Researcher: The target is a Rhodopseudomonas protein containing a SecDF P1 head subdomain, and this sequence may cover just one domain: MINSFSVVTGGRITERPIAFSLVYRRRRVDVELPDVVAIEAHEDITFVLPDGELKSFRAPRVAVTLAPRGQLQIQRLTTAHVGEVMKILVCNEVVSRPRIREPLGQHPTFNITANDFADAEALAVKMRRGWVRPELRVVGGVTT

The starting design is a 64-residue minibinder: MKKLPYKKKGMTLSLEIYSDPSSYKLVITIEYGGKIERFIFQTSNKEYYKDVIKSFKELLDSLK

Backbone model:
């Protein structure tokens, strides 16, 4: 028998927020923020020519870089459903419906298209804030 | 599928274009010095698809 005393003040373990979800019919993967390395809004793709000159073209988007666990989660679901249309959700709202032409997660970074840079910035902010599942926010369903 | 290739001084730029009635994919590849970068865009937004292709073509026209 362990005889020990501890004083425990009231507190709750905070749930890990979800950066985005990938959904196909009844199948769902929620990618948590700790599994996301970076969320970056971009207006352009920029590259360097052989002579050192910078060139760019417009491609407004959110670039999402995943840690290995997040890569594996997305890769598993997308590999199973190549050719199908999936939903990308941010804050549990659909933001994109890509047809999966090749598995995602083979490269750590993928892109979510946006109409312009302002929309990309707003989406990136929502992803960084995260979303907590409703059942984990309301313990026991006793709140009013 | 369409390709818009460009090659100059050991650099390759290409745009691969895939379309279905309700789905669009763009693959942009930059290859230089044995390094390859790929940017993949999948969207249901036809205007986004057209705008990116237009912007990429304008870039290609500016390279001489």
């Amino acid at each position: 028998m362990i005889n020990s005393f501890s004083v425990v003040t009231g507190g709750r373990i905070t749930e890990r927020p979800i950066a985005f979800s990938l959904v196909y019919r009844r199948r769902r993967v929620d990618v948590e923020l700790p599994d996301v390395v970076a969320i970056e809004a971009h207006e352009d793709i920029t590259f360097v020519l052989p002579d050192g000159e910078l060139k760019s073209f417009r491609a407004p988007r959110v670039a999402v870089t995943l840690a290995p666990r997040g890569q594996l989660q997305i890769q598993r679901l997308t590999t199973a459903h190549v050719g199908e249309v999936m939903k990308i959700l941010v804050c549990n709202e659909v933001v994109s419906r890509p047809r999966i032409r090749e598995p995602l997660g083979q490269h750590p970074t993928f892109n979510i298209t946006a109409n312009d840079f302002a929309d990309a910035e707003a989406l990136a902010v929502k992803m960084r804030r995260g979303w907590v599942r409703p059942e984990l926010r309301v313990v026991g369903g006793v709140t009013t | 599928m369409k390709k818009l290739p460009y090659k100059k001084k050991g650099m390759t730029l290409s745009l691969e274009i895939y379309s279905d009635p309700s789905s669009y994919k763009l693959v942009i590849t930059i290859e230089y010095g044995g390094k390859i970068e790929r940017f993949i865009f999948q969207t249901s937004n036809k205007e986004y698809y057209k705008d990116v292709i237009k912007s990429f073509k304008e870039l290609l026209d500016s390279l001489k």

Where does it sit?

Modeller: Every structure and binding outcome here is computed, not measured. The target's site has a hydrophobic stretch, including Ile45, Phe47, Leu49, Pro50 and Phe57, a patch around Ala59, Pro60 and Thr113, and a charged loop from Arg97 to Glu102. The binder meets it with its strands and a helix.

Researcher: The first round is Y18Q. The binder's Tyr18, in its second strand, rests against the target's Arg101. What happens?

Modeller: Predicted binding is essentially unchanged, and the starting design remains the running best. Gln18 hydrogen-bonds to the same arginine, so one interaction may simply replace another of similar worth.

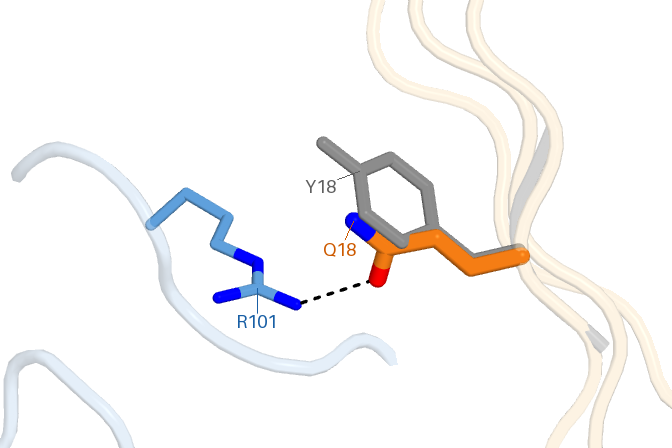
Y18Q beside the target's Arg101, with the old binder overlaid on the new pose, the old side chain gray, the new one orange and the target blue. Dashes in these pictures mark polar contacts in a single prediction; the text counts only contacts that most of the models share.

Researcher: What about S44D? Ser44, in a binder loop, only grazes the target's Arg97.

Modeller: That is a large predicted gain, giving a new running best. Asp44 hydrogen-bonds to the target's Ser96 and the backbone of Arg97, and also lies against Arg97. The carboxylate, a good hydrogen-bond acceptor, probably anchors the loop. Elsewhere, binder Lys9 reaches target Pro50, while binder Phe41 leaves target Ala59.

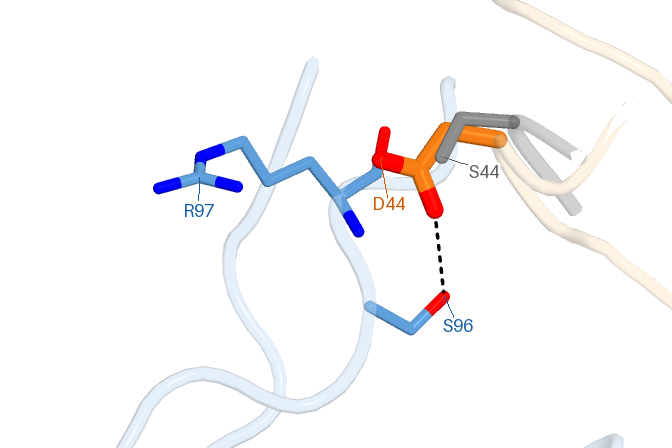
S44D with the target's Ser96 and Arg97.

Researcher: V52I changes a valine in the binder's helix that touches the target's Ala59.

Modeller: It is predicted to weaken binding, so Val52 stays. Ile52 still meets Ala59, but binder Asp44 loses its bond to target Ser96, and binder Ser55 no longer nestles against target Arg58. The extra bulk may nudge the binder out of a close fit.

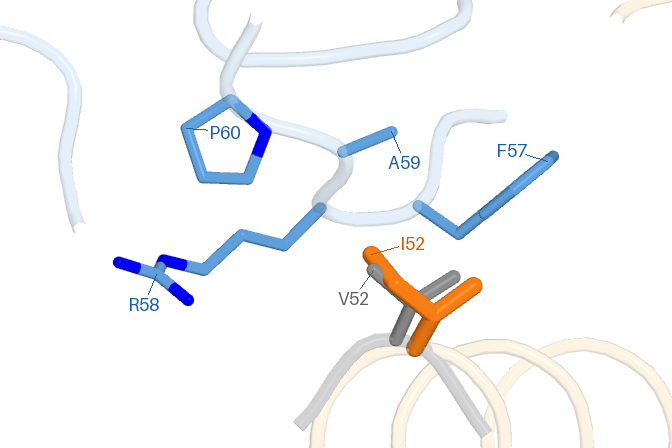
V52I with the target's Phe57, Arg58, Ala59 and Pro60.

Researcher: And Y48Q? Tyr48, also in the binder's helix, contacts the target's Ala59, Pro60, Thr113 and Ala114, and hydrogen-bonds to the Pro60 backbone.

Modeller: The modelled interface deteriorates sharply, and the substitution is dropped. The binder cannot be placed reliably, so its new contacts are unknown. Glutamine presumably cannot reproduce the ring's broad packing together with that hydrogen bond.

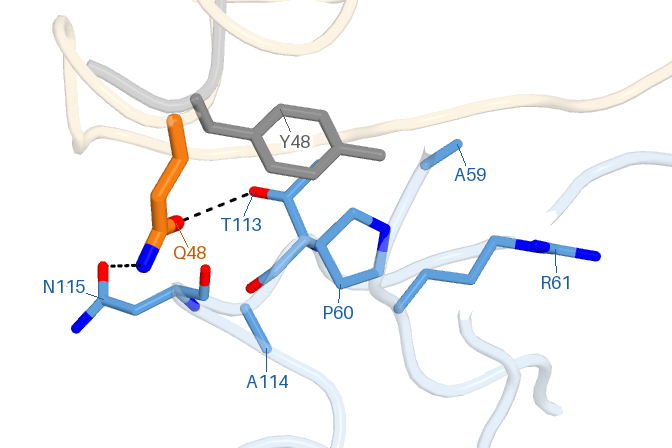
Y48Q near the target's Ala59, Pro60, Thr113 and Ala114.

Researcher: F39I/T43R alters the binder's fourth strand. Phe39 leans on the target's Ile45, while Thr43 touches and hydrogen-bonds to the target's Thr113.

Modeller: Together they bring a large predicted loss, and neither is kept. The pose is too uncertain to read contacts from. Removing the ring could cost packing, and a long arginine could crowd the threonine's space, but this round cannot separate the two.

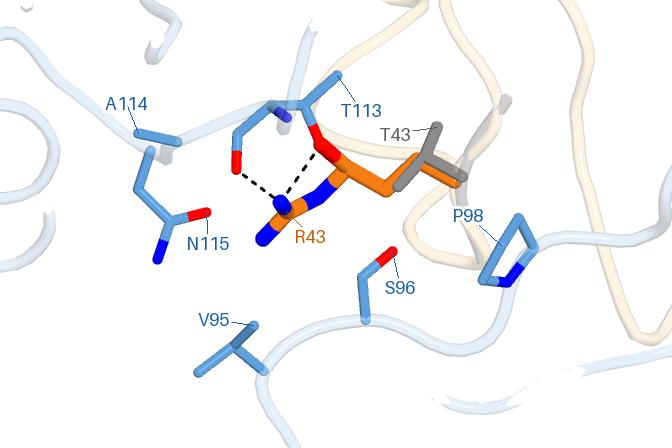
T43R near the target's Ser96, Pro98, Thr113 and Asn115.

Researcher: Y48L returns to the binder tyrosine that lies against the target's Pro60 and its neighbours. How does leucine fare?

Modeller: It is predicted to weaken binding greatly, so Tyr48 remains. Again no dependable pose emerges. With both a polar and a hydrophobic replacement losing, the position seems to need the ring's shape, its hydroxyl, or both.

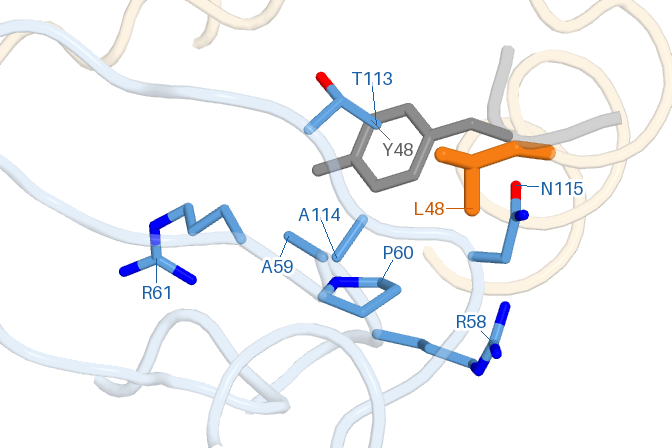
Y48L near the target's Ala59, Pro60, Thr113 and Ala114.

Researcher: Next is L63R. Leu63, near the end of the binder's helix, contacts the target's Leu49 and Lys55.

Modeller: A large predicted loss leaves the running best as it is. Arg63 finds no lasting partner, and binder Lys9 comes away from target Pro50. The likely cost is lost hydrophobic contact, perhaps compounded by a positive charge near the target's Lys55.

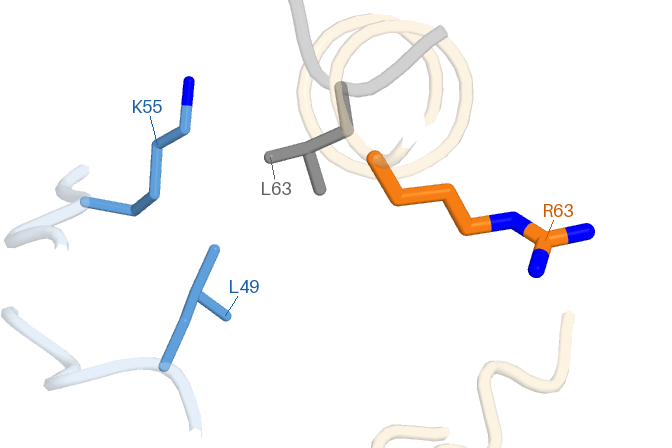
L63R with the target's Leu49 and Lys55.

Researcher: What does Q42W do? Gln42, in the binder's fourth strand, hydrogen-bonds to the target backbone at Arg101 and Glu102.

Modeller: The modelled interface deteriorates badly, and Gln42 is retained. Trp42 lies against the target's Pro98, Ile100, Glu102 and Leu104, but the backbone bonds are gone. The binder's Lys25 and Ile40 also lose their packing with Glu102, and its Arg38 loses a salt bridge there, although binder Phe41 regains target Ala59. Added surface apparently cannot repay the disrupted polar network.

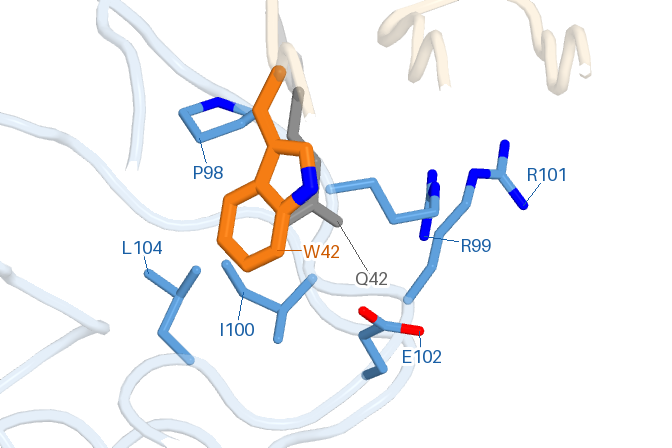
Q42W with the target's Pro98 through Glu102, and Leu104.

Researcher: F39L changes only the binder phenylalanine that rests on the target's Ile45.

Modeller: The predicted loss is large, and it is not carried forward. Leu39 still touches Ile45, so the contacts do not explain the result. The ring's size or flatness may matter, which would also fit the loss with F39I/T43R.

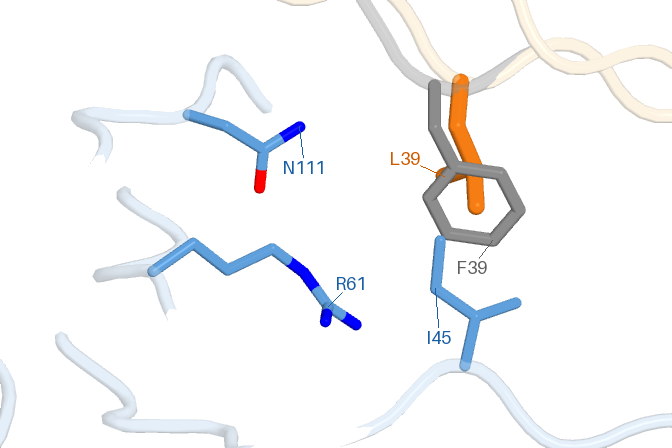
F39L with the target's Ile45, Arg61 and Asn111.

Researcher: And Q42E, replacing the binder glutamine that bonds to the backbone of the target's Arg101 and Glu102?

Modeller: It is predicted to weaken binding severely and is discarded. Glu42 merely touches target Pro98. Binder Lys25 loses its packing with target Glu102, and binder Asp44 its bond to target Ser96. Glutamate has nearly glutamine's shape, but its charged side chain cannot donate a hydrogen bond. Taken with Q42W, this suggests that a precisely placed amide is what counts.

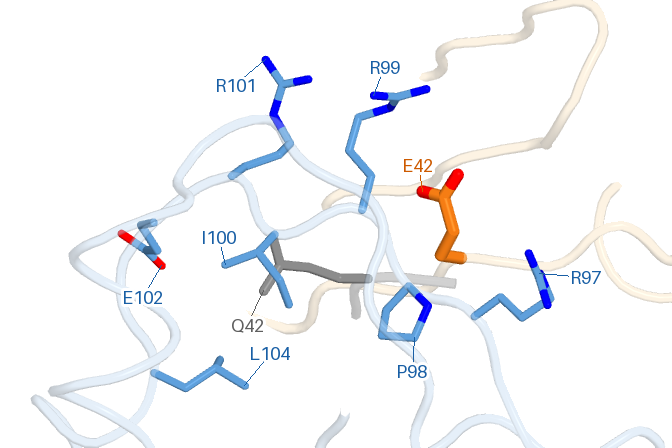
Q42E beside the target's Pro98, Arg101 and Glu102.

Researcher: In F41Q, the original residue is the binder's Phe41, which sits among the target's Ile45, Arg61, Asn111 and Thr113.

Modeller: Phe41 stays, because the predicted loss is large. Gln41 only brushes the target's Ala59, Arg61 and Thr113. Binder Asp51 gains a salt bridge to target Arg58, but binder Tyr48 loses its bond to target Pro60. The ring probably fills a space that flexible, polar glutamine leaves open.

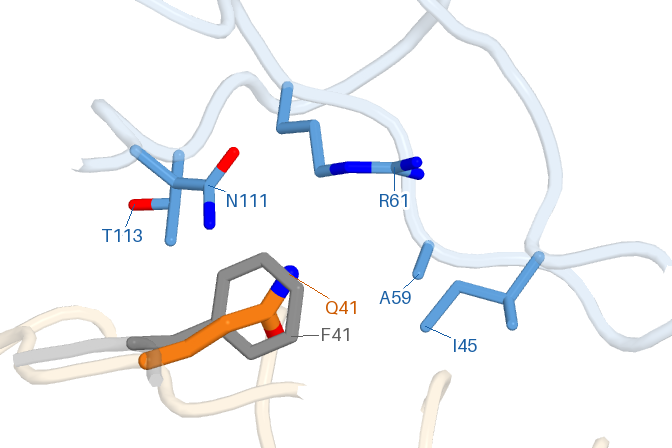
F41Q with the target's Ile45, Ala59, Arg61, Asn111 and Thr113.

Researcher: How about D20Y? In the running best, the binder's Asp20 forms a salt bridge with the target's Arg101.

Modeller: It is predicted to strengthen binding and joins S44D in the running best. Tyr20 lies against Arg101, while the binder's Tyr18 and Lys25 stop doing so. Lys25 also loses packing with target Glu102, and binder Phe41 recovers target Ala59. An aromatic face can pair well with arginine's flat charged group, perhaps better here than a salt bridge competing with water.

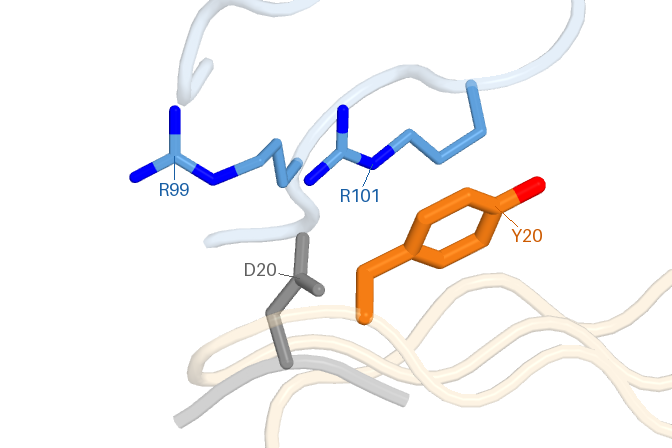
D20Y with the target's Arg99 and Arg101.

Researcher: K3T is in the binder's first strand, where Lys3 has no persistent contact with the target.

Modeller: This gives a predicted gain and is carried forward. Thr3 makes no regular contact either, so the interface offers no explanation. Threonine's preference for strands might help the fold, but that is conjecture.

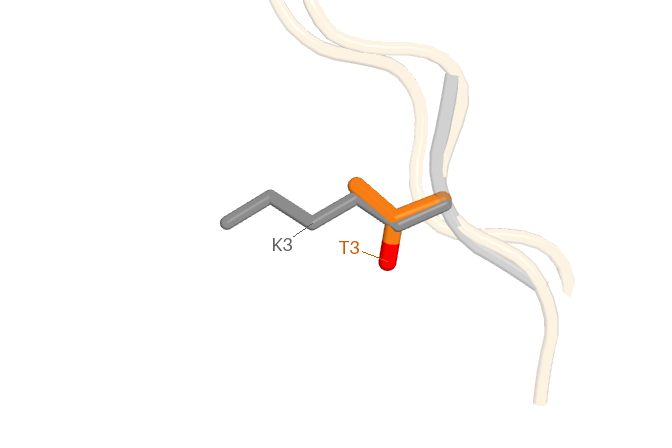
K3T, with no target residue close enough to show.

Researcher: Then M11F/I40L. The binder's Met11 contacts the target's Phe47, Leu49 and Pro50, and binder Ile40 just skims the target's Glu102 and Asn111.

Modeller: The modelled interface improves, and both enter the running best. Phe11 keeps methionine's partners, Leu40 settles against Glu102, and binder Lys9 parts from target Pro50. A rigid ring may suit the hydrophobic patch, or leucine may fit better beside the loop. Neither substitution can be credited alone.

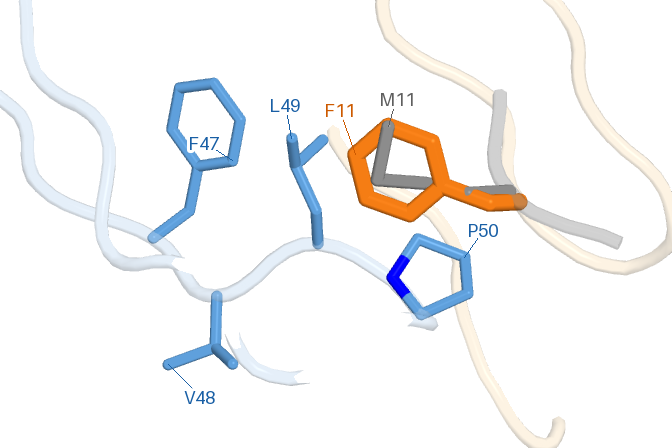
M11F with the target's Phe47, Val48, Leu49 and Pro50.

Researcher: What of P21V? Pro21, in a binder loop, has only glancing contact with the target's Arg101.

Modeller: Predicted binding holds about level, so Pro21 stays. Val21 has no sustained contact with the target, suggesting that this position adds little to the interface.

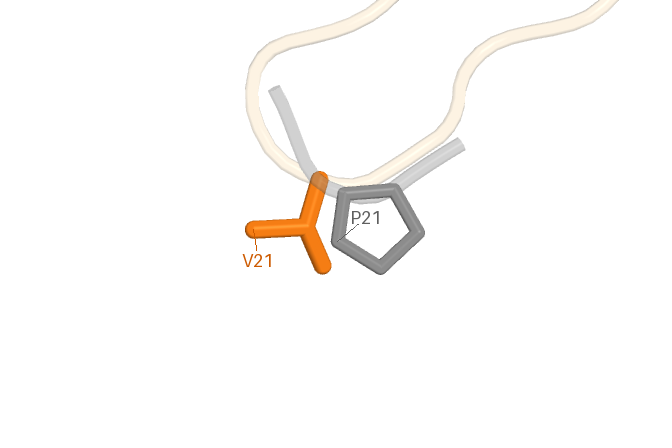
P21V, with no target residue near enough to draw.

Researcher: L13M replaces a leucine in the binder's second strand that rests against the target's Phe47.

Modeller: There is no appreciable predicted change, and the running best stands. Met13 also meets Phe47, though binder Leu63 loses touch with target Leu49. Either hydrophobic side chain seems able to cover the ring.

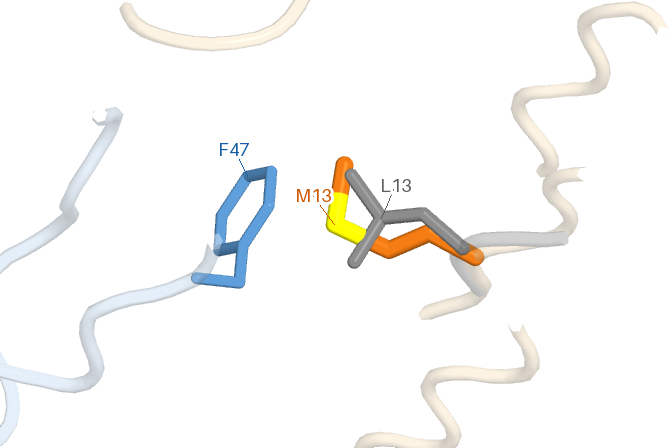
L13M with the target's Phe47.

Researcher: And Y32F? Tyr32, in the binder's third strand, lies against the target's Pro50.

Modeller: The modelled interface is about as good as before, and Tyr32 is kept. Phe32 preserves the contact, implying that the ring does the work and the hydroxyl adds little.

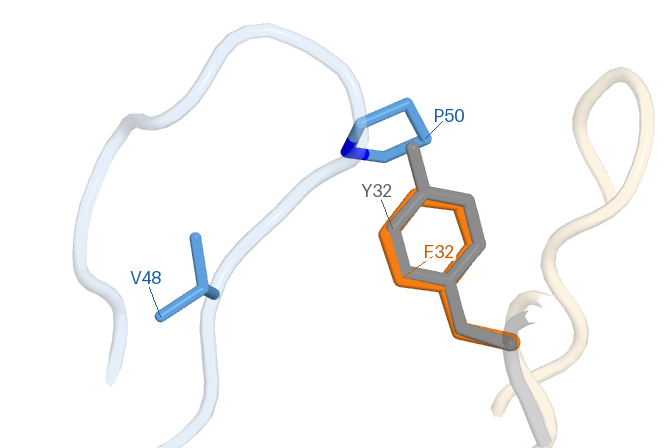
Y32F with the target's Val48 and Pro50.

Researcher: Which design is best overall?

Modeller: The one carrying K3T/M11F/D20Y/I40L/S44D. It shows a large predicted gain over the start, and its interface is modelled with confidence.

Its sequence is: MKTLPYKKKGFTLSLEIYSYPSSYKLVITIEYGGKIERFLFQTDNKEYYKDVIKSFKELLDSLK

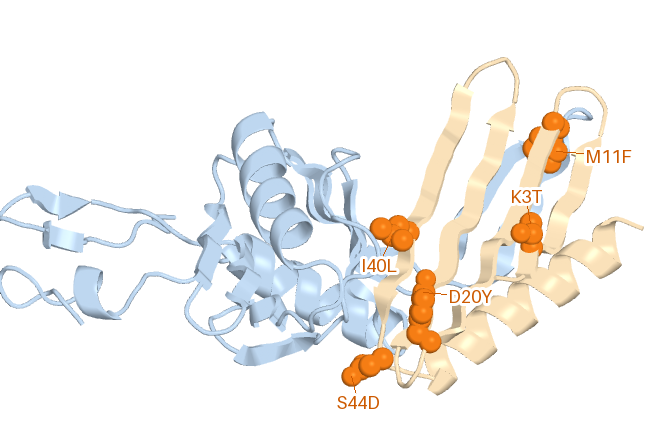
The final complex, with the target pale blue, the binder pale orange and the side chains that differ from the start as orange spheres.

Researcher: So what does this target want from a binder?

Modeller: The predictions favor aromatic side chains at the binder's Phe39, Phe41 and Tyr48, covering the target around Ile45, Pro60 and Thr113. Beside them, compact Val52 suits target Ala59. Along the target's Phe47, Leu49 and Pro50, they favor hydrophobic residues at binder positions 11, 13, 32 and 63, with methionine tolerated at 13 and phenylalanine at 32.

At the target's charged loop, they favor hydrogen bonds to the backbone, from the binder's Gln42 amide and Asp44 carboxylate, along with binder Tyr20 against target Arg101. The binder's Thr3 is favored for unclear reasons, and its Phe11 and Leu40 are supported only as a pair.

They argue against giving up the binder's rings at 39, 41 or 48, enlarging 52 to isoleucine, putting arginine at 63, or trading the amide at 42 for bulk or negative charge.